The binder covers a patch of helices and loops on 3-methyladenine DNA glycosylase, a DNA repair protein. This surface mixes exposed hydrophobic side chains with serines and positively charged residues.

Target sequence: MSDPHDILRDDPGIKPLVAEHGELTLEPARDPFERLVVSIVRQQLSIASADAIRERLFERFTVEPSSLRAPSIDALADVGLSERKAETIRNVAVAFEKRGYSRDYFAEHTDGEVVAELTEITGIGPWTAKMFLVYGLGREDVFPVEDLGIRKGMWAVFDDEMDRAAMVERAERWRPYRSIASLYLWRVVD

Starting binder, a 66-residue minibinder: GEKMTKKEFFKKAKEFYENYKEILERIFDSEKEFYDFIDDVYGAYLVGYVDADKDFDKTIKEELGI

All structures and binding changes here are computed, not measured in the lab. Each mutant is compared with the template, the best design so far.

## Mutant 1

What do F37Y and Y49E do together? Binder F37, in helix 2, rests against target Q44, while loop residue Y49 lies on target A52 and I53.

Result: The pair underperforms in silico. Y37 still meets Q44. E49 gains a salt bridge to R56 but leaves I53, so lost hydrophobic contact may contribute, though neither edit is tested alone.

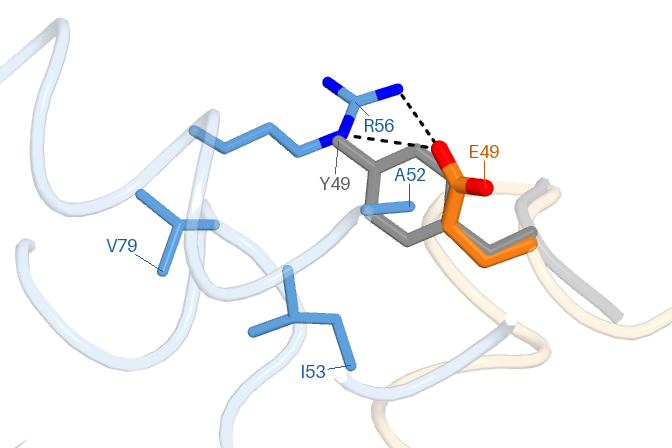
Y49E beside target A52, I53, R56 and V79, with the old side chain gray, the new one orange and target residues blue. Throughout, dashed lines are the polar contacts of just the one model drawn; the text goes by what most predictions agree on, which may be fewer bonds.

## Mutant 2

How does D40H with G65D fare? Binder D40, in helix 2, hydrogen-bonds to target S82 and forms salt bridges with R84 and K85. The backbone of binder G65 bonds to target K152.

Result: Binding is predicted to weaken. H40 keeps the S82 bond but loses both salt bridges. New ones, from binder D65 to K152 and binder D36 to R84, apparently do not compensate.

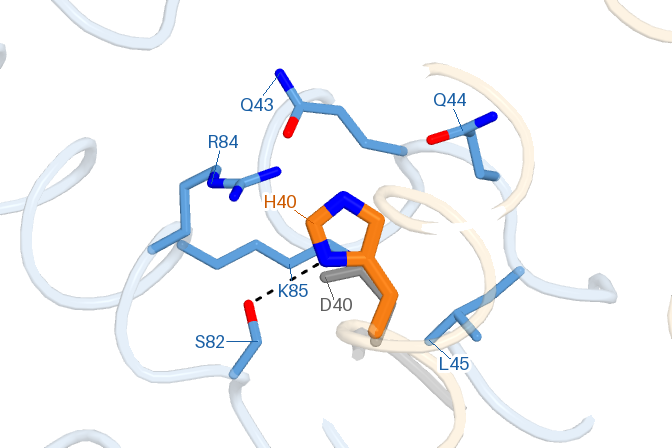
D40H among target Q44, L45, S82, R84 and K85.

## Mutant 3

What follows from G43Y and E63Y? Binder G43, in helix 2, grazes target G80. Binder E63, in helix 3, hydrogen-bonds to target S46 and S49.

Result: This is a predicted loss. Y43 reaches target A77 and L81 through E83, while Y63 gives up the side-chain hydrogen bonds. Crowding or the missing bonds could be responsible.

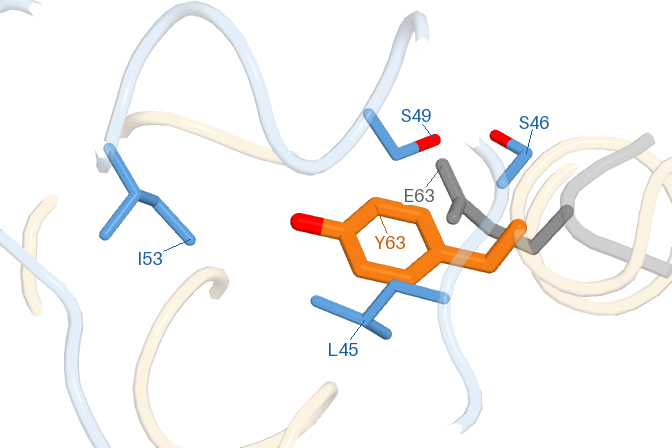
E63Y near target L45, S46, S49 and I53.

## Mutant 4

Does D39G matter? Binder D39, in helix 2, only brushes target S82.

Result: The edit is computed to be unfavorable. Contacts hardly change and offer no explanation. Losing negative charge near target R84, or loosening the helix with glycine, might account for it.

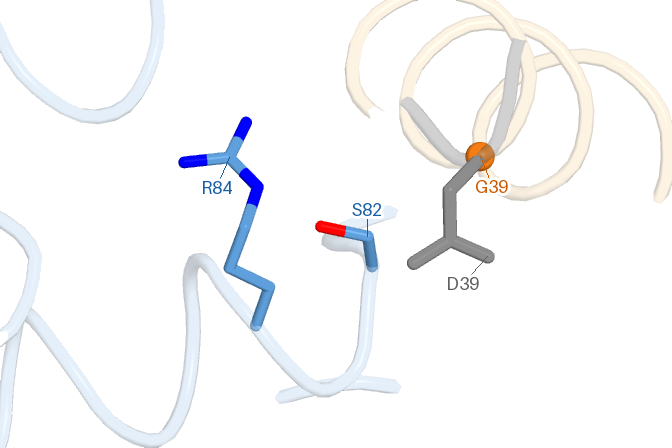
D39G near target S82 and R84.

## Mutant 5

What about E63Q, which neutralizes the binder glutamate bonded to target S46 and S49?

Result: The mutant is inferior by the score. Q63 retains those hydrogen bonds, suggesting that a charged carboxylate suits these serines better than an amide does.

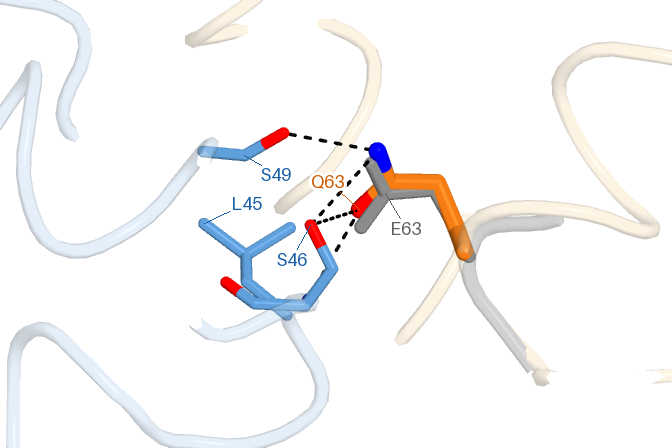
E63Q with target L45, S46 and S49.

## Mutant 6

How do F37R and V50L compare with the template? Binder F37 lies against target Q44, and loop residue V50 skims target S49.

Result: They underperform in silico. R37 adds hydrogen bonding to Q44, and L50 stays peripheral. Arginine may be unwelcome near this positively charged surface, but the edits cannot be separated.

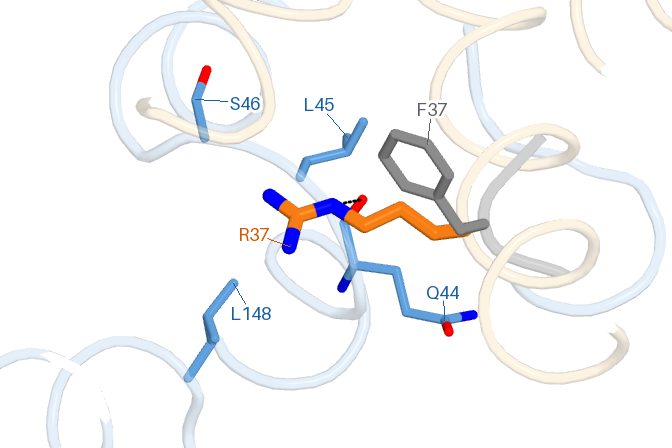
F37R with target Q44, L45, S46 and L148.

## Mutant 7

What does G43L do alone, replacing the binder glycine at the edge of target G80?

Result: The edit is predicted to weaken binding, although L43 presses against target L81 and S82. As with tyrosine, this loop may have too little room for a bulky side chain.

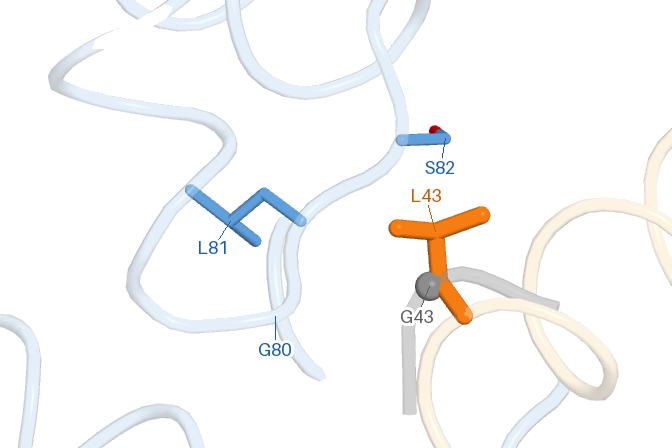
G43L beside target G80, L81 and S82.

## Mutant 8

What happens with V50Y and E63K? Binder V50 has marginal contact with target S49, whereas E63 bonds to both S46 and S49.

Result: The predicted loss is large. The binder cannot be placed reliably, so no contacts can be read. Charge reversal at position 63 is a plausible cause, though Y50 may contribute.

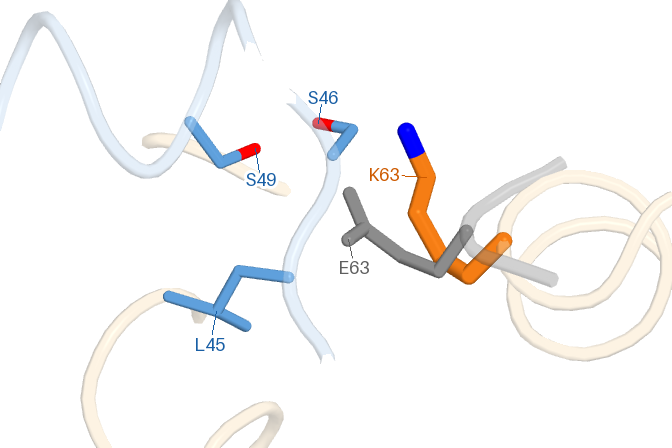
E63K near target L45, S46 and S49.

## Mutant 9

How does D39N fare, putting an amide where the binder aspartate grazes target S82?

Result: It is computed to be unfavorable. N39 remains peripheral, and binder D36 loses contact with target R84. Both substitutions at 39 remove negative charge, which may matter even without a salt bridge.

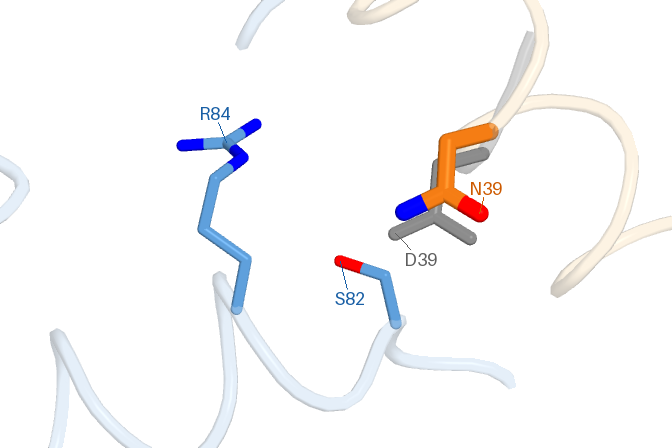
D39N near target S82 and R84.

## Mutant 10

What do I27M and D29E change? Binder I27, in helix 1, sits against target L148 and bonds to R151 through its backbone. Binder D29, in a loop, forms a salt bridge with target R164.

Result: The pair is inferior by the score. These interactions all survive, so contacts do not explain it. Longer, more flexible side chains may cost more to hold in place.

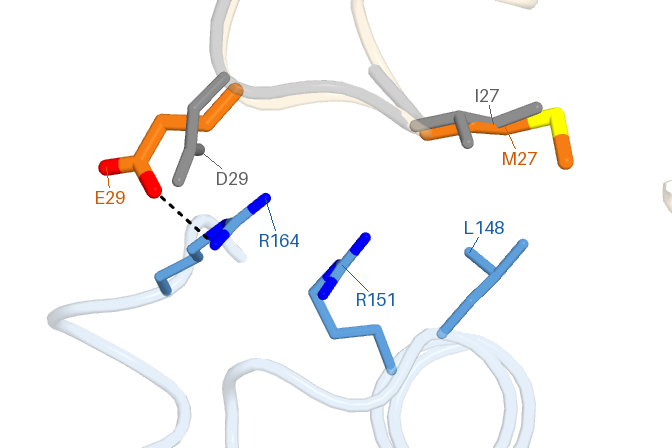
I27M and D29E with target L148, R151 and R164.

## Mutant 11

What comes of D36Q with G43S? In binder helix 2, D36 leans on target R84 and G43 grazes target G80.

Result: The pair outperforms in silico and becomes the template. Q36 keeps the R84 contact, while S43 nestles against target S82 and hydrogen-bonds to its backbone. Serine may fit where larger residues crowd, but either edit could supply the gain.

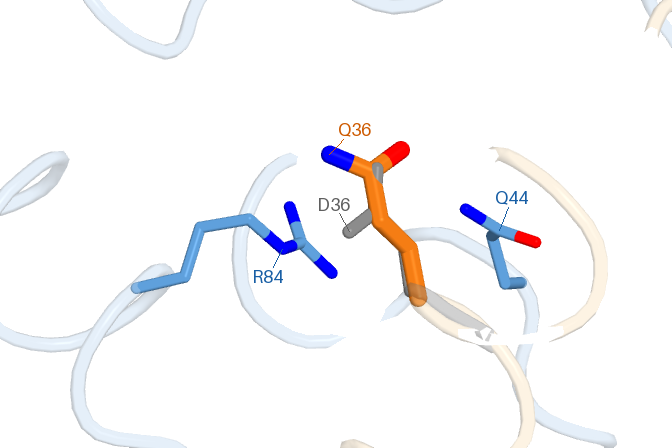
D36Q with target Q44 and R84.

## Mutant 12

Does E22D matter? Binder E22, in helix 1, has no lasting contact with the target.

Result: Predicted binding is essentially unchanged, and the template stays. D22 also makes no consistent contact and keeps the charge, which likely explains the indifference.

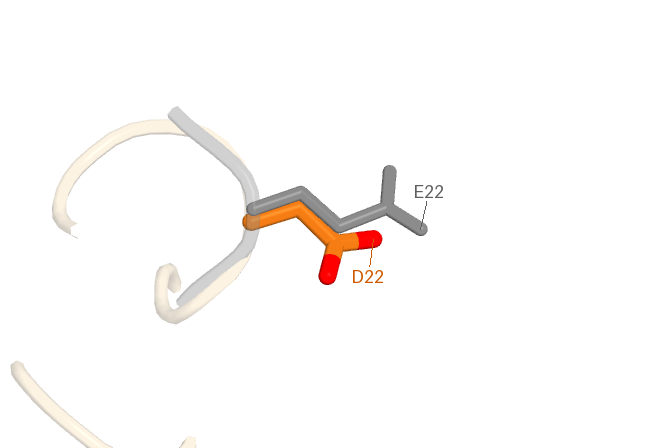
E22D, with no target residue close enough to draw.

## Mutant 13

What does V47T do? Binder V47, in helix 2, rests on target G80.

Result: It brings a predicted loss. T47 keeps that contact, and binder Y49 gains a hydrogen bond to the backbone of target V79. Replacing a methyl with a hydroxyl probably makes this contact too polar.

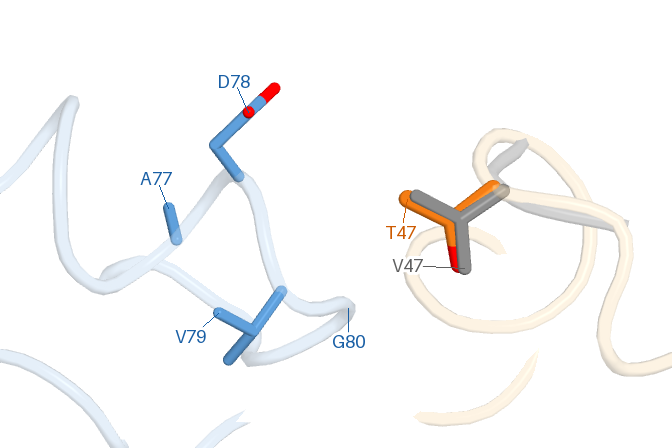
V47T beside target A77, D78, V79 and G80.

## Mutant 14

How does A44I fare? Binder A44, in helix 2, only just reaches target I53 and G80.

Result: The edit is predicted to strengthen binding and joins the template. I44 fits against target L45 and I53, probably filling hydrophobic space that alanine leaves open. Binder Y49 gains a bond to the V79 backbone, while S43 loses its bond to S82.

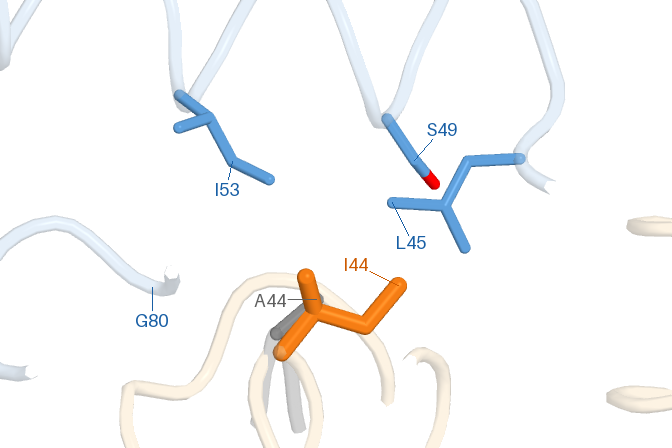
A44I among target L45, S49, I53 and G80.

## Mutant 15

What about E63T, which shortens the binder side chain bonded to target S46 and S49?

Result: The mutant underperforms by a wide margin in silico. T63 merely brushes target L45 and S46, and the hydrogen bonds vanish. Threonine seems to lack both the reach and the charge this site favors.

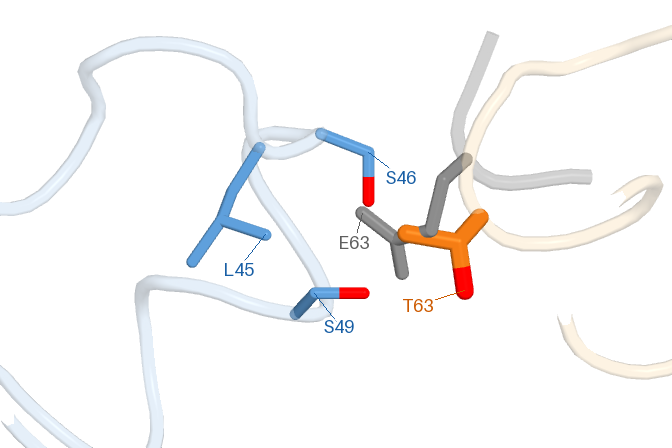
E63T near target L45, S46 and S49.

## What the target wants

The best design is mutant 14, carrying D36Q, G43S and A44I. It far outperforms the start in silico, and its interface is confidently predicted.

Final sequence: GEKMTKKEFFKKAKEFYENYKEILERIFDSEKEFYQFIDDVYSIYLVGYVDADKDFDKTIKEELGI

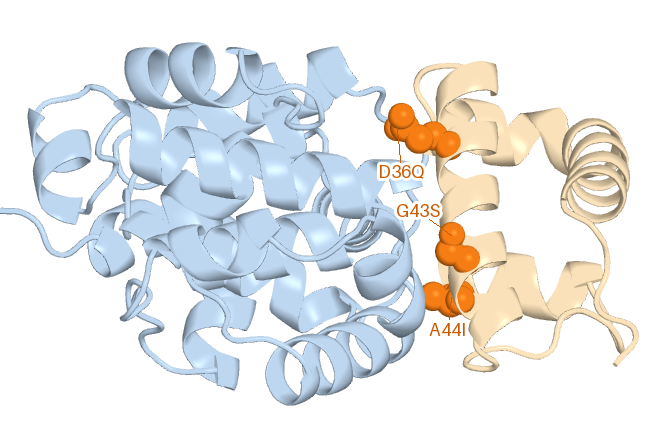
The final complex, with the target pale blue, the binder pale orange and the side chains that differ from the start as orange spheres.

The predictions favor hydrophobic contact along binder helix 2 and the following loop: I44 against target L45 and I53, V47 against G80, and Y49 across A52, I53, R56 and V79. They favor a small residue at binder position 43, with serine supported only alongside Q36.

Binder acids appear to carry the polar interface: E63 at target S46 and S49, D40 at S82, R84 and K85, and D29 at R164, with D39 preferred at the edge. The evidence for D40, D29 and Y49 comes from paired edits. Binder R26, I27 and F37 also remain, against target W155, L148 and Q44 respectively.

The predictions argue against bulk at binder position 43, polarity at 47, neutralizing D39 and, above all, replacing E63.